User: The target is a DeoR family transcriptional regulator from Streptomyces.

Target sequence: MTREERWRRLLDLLVERDGLEVEAAAEALGVSAATIRRDLDRLAEQQLLVRTRGGAVPHGVSYELPLRYRTS

Starting nanobody, numbered sequentially along the chain: EVQLVESGGGLVRAGGSLRLSCAASLRTSSSYIFAMGWFRQDPGKEREFVAAISLIRGTTSYPDSVKGRFTISKDNARNAVYLQMNNLKPEDTAVYYCAVGILELRDAEDYLYWGQGTQVTVSS

Backbone model:
Amino acid sequence: MTREERWRRLLDLLVERDGLEVEAAAEALGVSAATIRRDLDRLAEQQLLVRTRGGAVPHGVSYELPLRYRTS
Amino acid sequence: EVQLVESGGGLVRAGGSLRLSCAASLRTSSSYIFAMGWFRQDPGKEREFVAAISLIRGTTSYPDSVKGRFTISKDNARNAVYLQMNNLKPEDTAVYYCAVGILELRDAEDYLYWGQGTQVTVSS
């Protein structure tokens, strides 16, 4: 599984569950917790999500990023 | 799924300039488009990173080979990015591809959707 595929699945989990926990995401994706933490840190650095103590939550009041570049 | 349409390629003399455009349109609601990039490729070679931009933060990334000569920019209203290529050299001759991904990374493997490419030819 490529890094882009893993990040896409992480974002799917984040949106579906309105947040995620590192250990649950690691189990769901079949990768280490350390890998998930690095992914979440990198995505948070780019303001695509907000880190919590044990996971992450969607960025902003509503999580609109997946739909930001829809055709009008 | 995302559809990408590149334009602006062509033939130019060394030292000249070209501006490439890439417009993105969403085909499905599940696409995450947070970054766009440009890569180039000669036949029989791997795609080479040229430029990338975050559509959220506007941050950019370039390899040393084009830094100072090429500029990537975005137009969120048109769902488009542009690559301004100045001081072109024969070595810049390639097919240029637009790509979309999550972060403005340098590896082609980190980009999910790709355009069909536009030819840039720089003559001496």

Expert: All structures and outcomes here are computed predictions rather than measurements, so real binding may differ.

User: What does D110S/L112P do in the nanobody's CDR3?

Expert: Computed binding goes down, and the starting design remains the reference. The mutations remove a negative charge and replace a leucine with a rigid proline. Neither design is placed reliably on the target, so contacts cannot explain the drop.

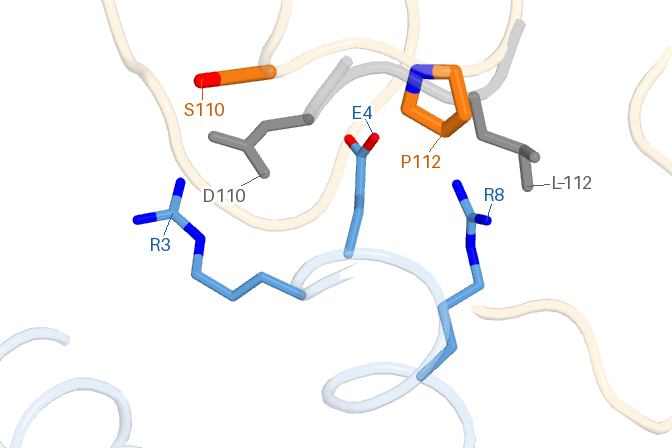
D110S/L112P near target R3, E4 and R8, with old side chains in gray, new ones in orange and target residues in blue. Here and below, any dashes link polar atoms that lie close in one sampled model; the text goes by what most predictions agree on, which may be fewer bonds.

User: What about E104A, in the same loop?

Expert: It is predicted to be tolerated, with essentially no change, and is not kept. The alanine finds no lasting partner on the target, and the reference's placement is too uncertain to show what the glutamate does.

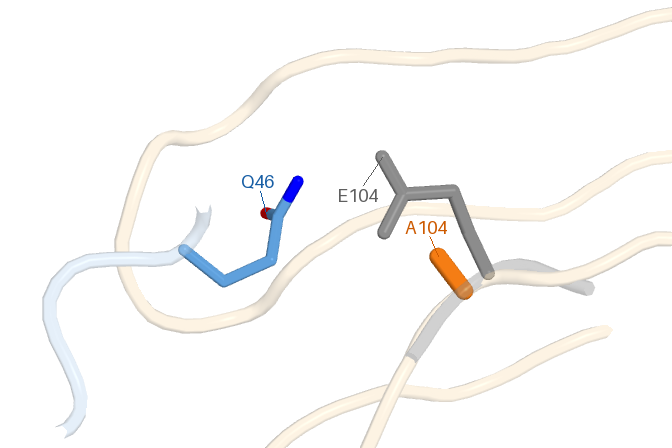
E104A beside target Q46.

User: And L112K?

Expert: Computed binding goes up sharply, making this variant the reference. The nanobody now has a well-defined placement, with K112 lying against target E4 and R8. Lysine keeps a long hydrocarbon stem and adds a positive tip, which plausibly suits the acidic E4 better than leucine does.

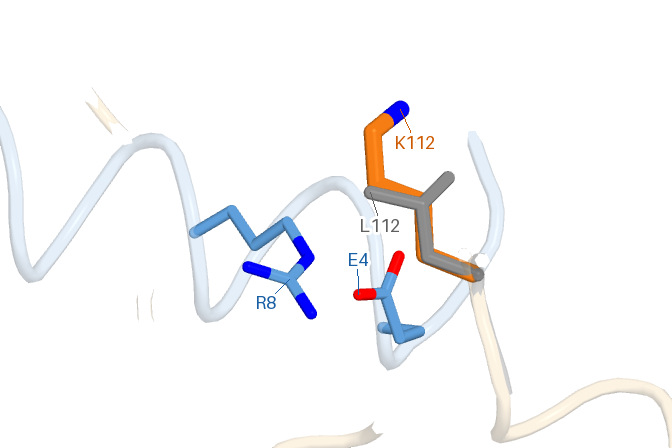
L112K with target E4 and R8.

User: How does F34W/K112D compare with that?

Expert: It is predicted to be severely damaging. In the reference, F34 in CDR1 rests on target L11 and L48 while K112 meets target E4 and R8; the variant has no dependable placement. An aspartate may repel E4, and tryptophan may fit the leucines poorly, but the two effects cannot be separated here.

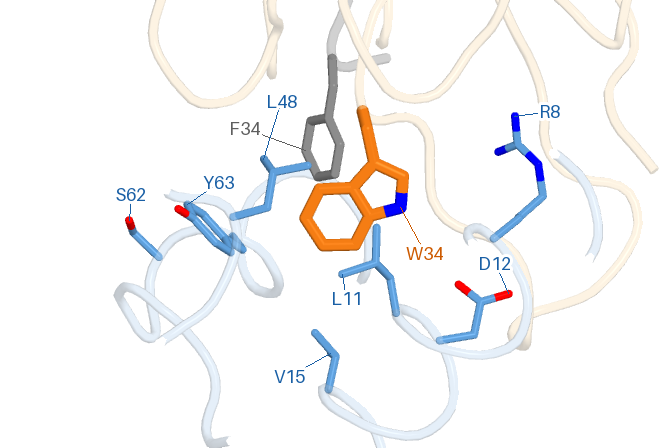
F34W among target residues including L11, V15, L48 and Y63.

User: What happens with A108E/K112E?

Expert: Computed binding goes down, so K112 stays. Binder position 108 has no persistent contact before or after. E112 forms a salt bridge with target R8 but also sits close to the negative target E4. That repulsion may outweigh the bridge, although A108E could contribute too.

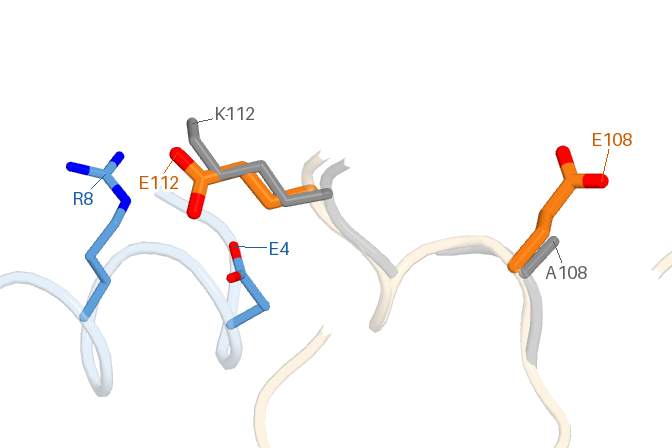
A108E/K112E with target E4 and R8.

User: And F34I/R57E?

Expert: This pair is predicted to be very damaging. The reference has F34 against target L11 and L48, and R57 in CDR2 touching and hydrogen bonding to target Q46. The variant no longer settles in a clear position. Losing the aromatic ring, reversing the charge, or both could be responsible.

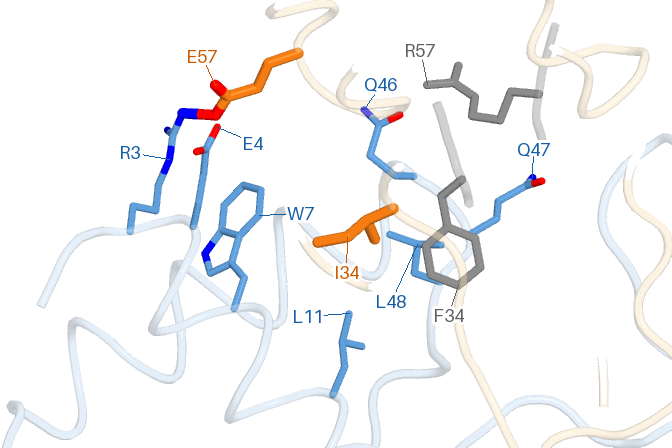
F34I/R57E with target residues including L11, Q46, Q47 and L48.

User: What does I56V/L105S do?

Expert: It is predicted to be highly advantageous, and both mutations join L112K in the reference. In CDR2, V56 keeps the isoleucine's contact with target L48 and adds L65. In CDR3, L105 lies against target W7, whereas S105 only grazes target R3.

Hydrogen bonds also appear elsewhere, from binder S54 and T59 to target Q46, and from binder R57 to the backbone of target E45. The smaller side chains may let CDR2 settle more closely against the end of that helix, though neither mutation can take the credit alone.

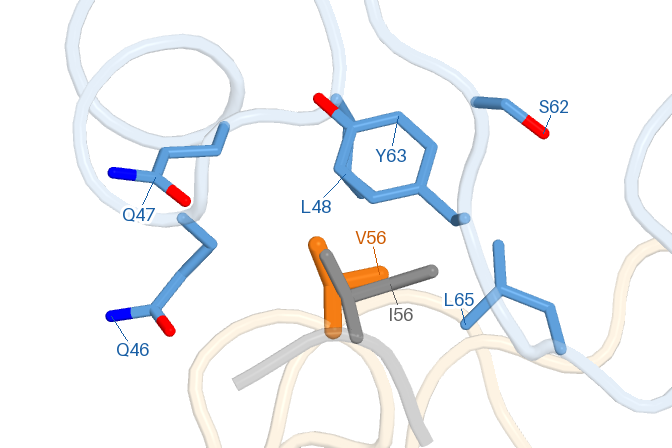
I56V with target residues including Q46, L48 and L65.

User: How about L55K/L103K?

Expert: Computed binding goes down steeply. In the reference, L55 touches target P66, and L103 nestles among target W7, R42, L43 and Q46. With the lysines, no reliable arrangement emerges. Burying a charge is costly, especially near a positive residue such as R42, so L103K is a plausible cause, but L55K may share the blame.

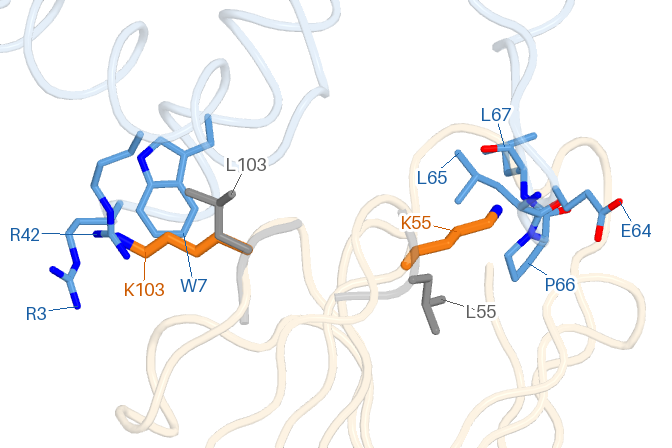
L55K/L103K overlaid on the reference's pose, with target residues including W7, R42 and P66.

User: What about S31P in CDR1?

Expert: Computed binding holds about level, and the reference keeps its serine. S31 has no stable contact, while P31 just brushes target R8. The nanobody shifts, with its F34 trading target L11 for Y63, perhaps a roughly even exchange.

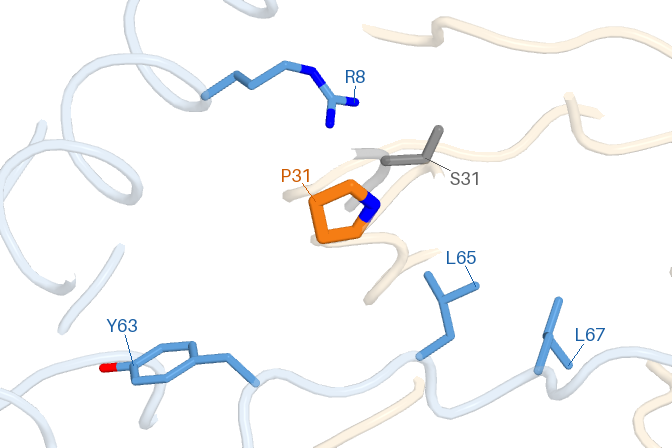
S31P with target R8, Y63, L65 and L67.

User: And M36A/E104P?

Expert: Computed binding goes up, and both mutations are carried into the reference. Binder position 36 makes no sustained target contact as either residue. P104 still leans on target Q46 but lacks the glutamate's hydrogen bond to it. Binder F34 also loses target L11, V56 loses target L48, and T59 loses its hydrogen bond to target Q46.

These losses do not explain the gain. Proline might stiffen CDR3 in a useful shape, or alanine might adjust the nanobody's core, but both ideas are conjecture.

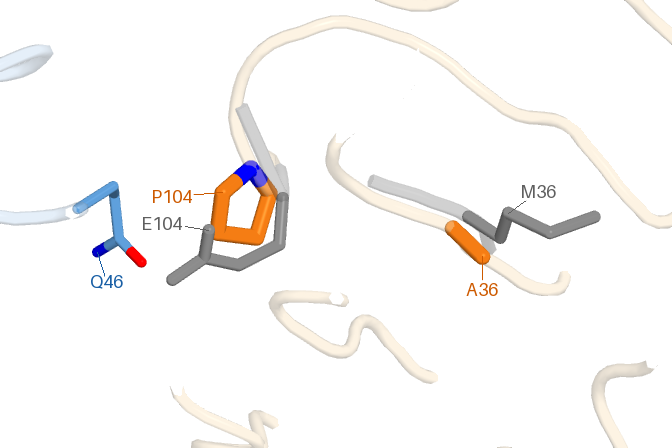
M36A/E104P with target Q46.

User: What is the effect of Y32T/L103H?

Expert: It is predicted to be strongly damaging. Binder Y32 lies along target R8, L11 and D12, hydrogen bonding to the D12 side chain and the backbone of L11 and D12. Threonine is probably too short to do the same, while histidine brings polarity to the leucine's site by target W7 and L43. With both changes, the placement becomes uncertain.

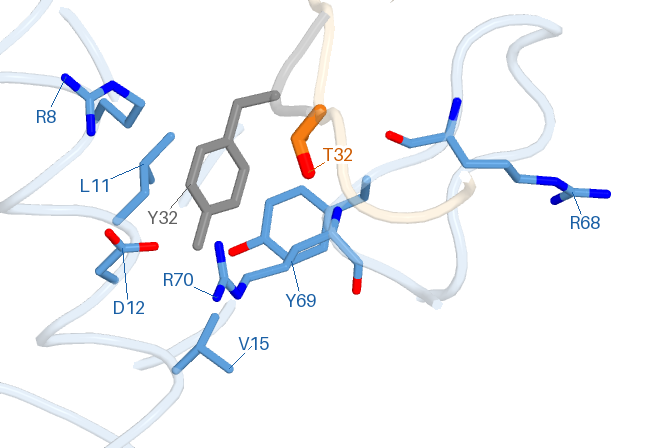
Y32T overlaid on the reference's pose, with target residues including R8, L11 and D12.

User: How does F34W/L103I fare?

Expert: Computed binding goes down. Binder W34 keeps target L48 and exchanges Y63 for L11 and P66. I103 meets the same target residues as the leucine: W7, R42, L43 and Q46. Binder S54, however, loses its hydrogen bond to Q46. Both positions stay hydrophobic, which suggests that shape matters at one or both.

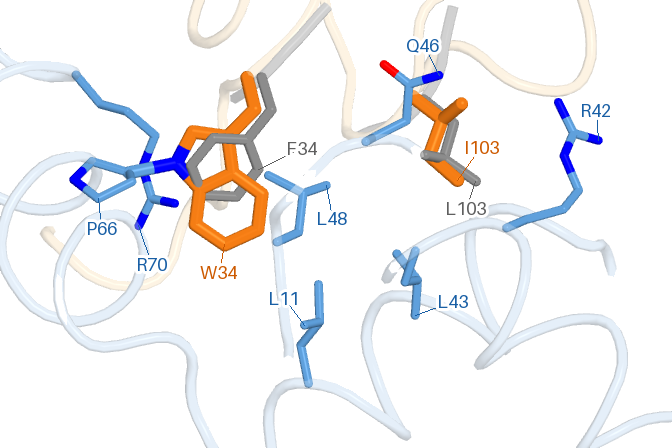
F34W/L103I with target residues including L11, L43, Q46, L48 and P66.

User: And Y32R/L103F?

Expert: Computed binding goes down a long way, and the variant has no clear docking position. Arginine could in principle pair with target D12, but it gives up the tyrosine ring against L11 and brings positive charge toward R8. Phenylalanine may also be too bulky for the leucine's niche beside target W7 and L43.

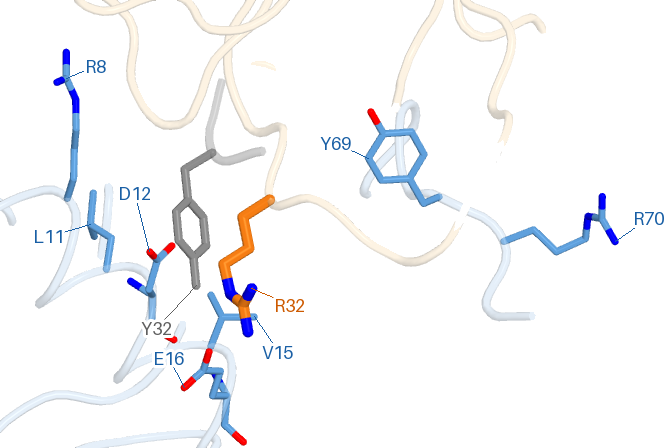
Y32R with target residues including R8, L11, D12 and E16.

User: What about Y32D/K112D?

Expert: The combination is predicted to be heavily damaging. In the reference, Y32 hydrogen bonds to target D12, and K112 touches target E4 while sitting near the similarly positive R8. The variant cannot be positioned with confidence. Each aspartate would face an acidic target residue, so repulsion is a reasonable inference, along with loss of the tyrosine's ring.

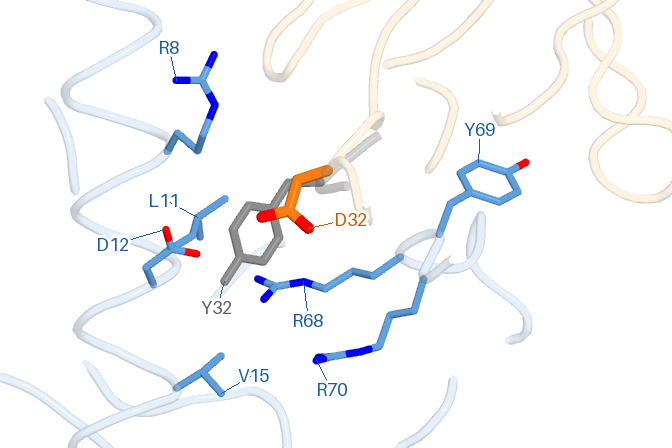
Y32D with target residues including R8, L11 and D12.

User: What does F34K do by itself?

Expert: Computed binding goes down sharply. Binder F34 contacts target L48 and Y63, whereas K34 retains only L48. This single mutation shows that the position matters in its own right, probably because a flexible, charged chain is a poor substitute for a ring on this hydrophobic patch.

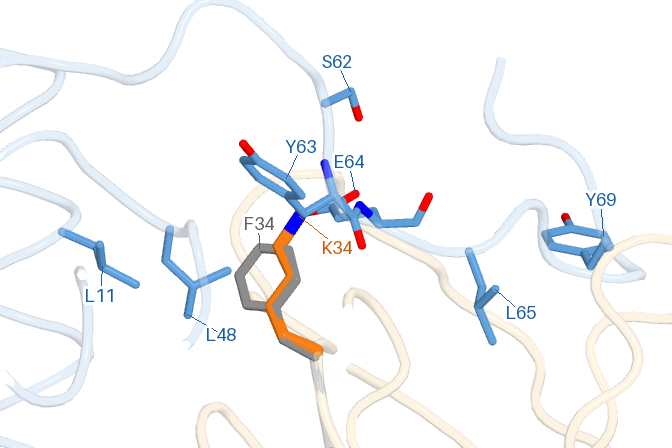
F34K with target residues including L11, L48 and Y63.

User: And R57Y/L103F?

Expert: It is predicted to be very damaging, so the reference stands. Binder R57 hydrogen bonds to the backbone of target E45 and touches Q46 and Q47. Y57 instead bonds to the backbone of target Q47 and touches Q47 and V61. F103 keeps target W7, R42 and Q46 but loses L43, and binder S54 loses its bond to Q46. A new salt bridge from binder E109 to target R3 apparently cannot compensate.

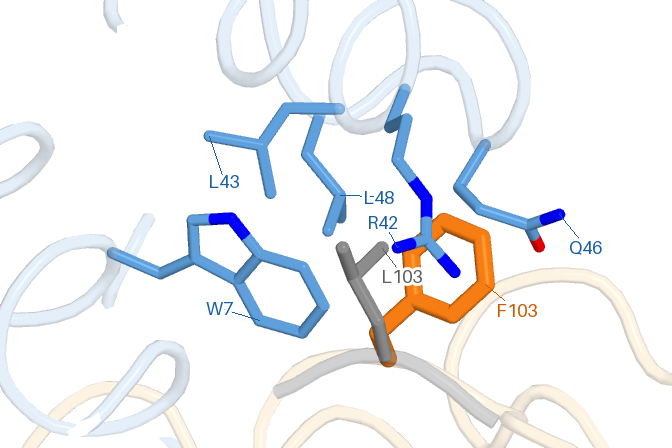
L103F with target W7, R42, L43, Q46 and L48.

User: Which design comes out best, and what does this target want from a binder?

Expert: The best carries M36A/I56V/E104P/L105S/L112K, with computed binding far above the start and a confidently predicted interface.

Final sequence: EVQLVESGGGLVRAGGSLRLSCAASLRTSSSYIFAAGWFRQDPGKEREFVAAISLVRGTTSYPDSVKGRFTISKDNARNAVYLQMNNLKPEDTAVYYCAVGILPSRDAEDYKYWGQGTQVTVSS

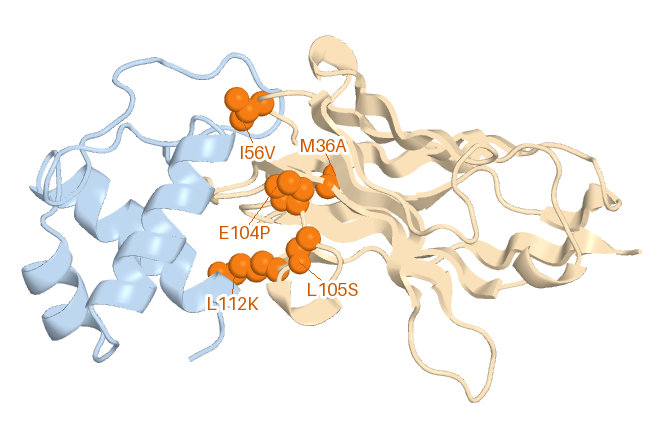
The final complex, with the target in pale blue, the binder in pale orange and side chains that differ from the start as orange spheres.

The predictions favor a hydrophobic center with polar edges. In CDR1, that means Y32 combining a ring with hydrogen bonds at target L11 and D12, I33 against target L67, and F34 against target L48 and Y63. In CDR3, aliphatic I102 covers target W7, R8 and L11, while L103 fits among target W7, R42, L43 and Q46. Every variant replacing Y32 or L103 fares worse, though always with another mutation present; I33 and I102 are supported only by their contacts.

Around that center, the predictions favor binder S54 and R57 hydrogen bonding to target Q46 and the E45 backbone respectively, with P104 resting on Q46. Acidic binder D107 and D110 form salt bridges with target R3, and K112, the one gain traced to a single mutation, sits beside target E4. The smaller V56 and S105 are favored as a pair.

They argue against charge at binder positions 32, 34 and 103, acidic residues at 112, and replacing R57. Even hydrophobic substitutes for F34 and L103 are disfavored in the combinations tried.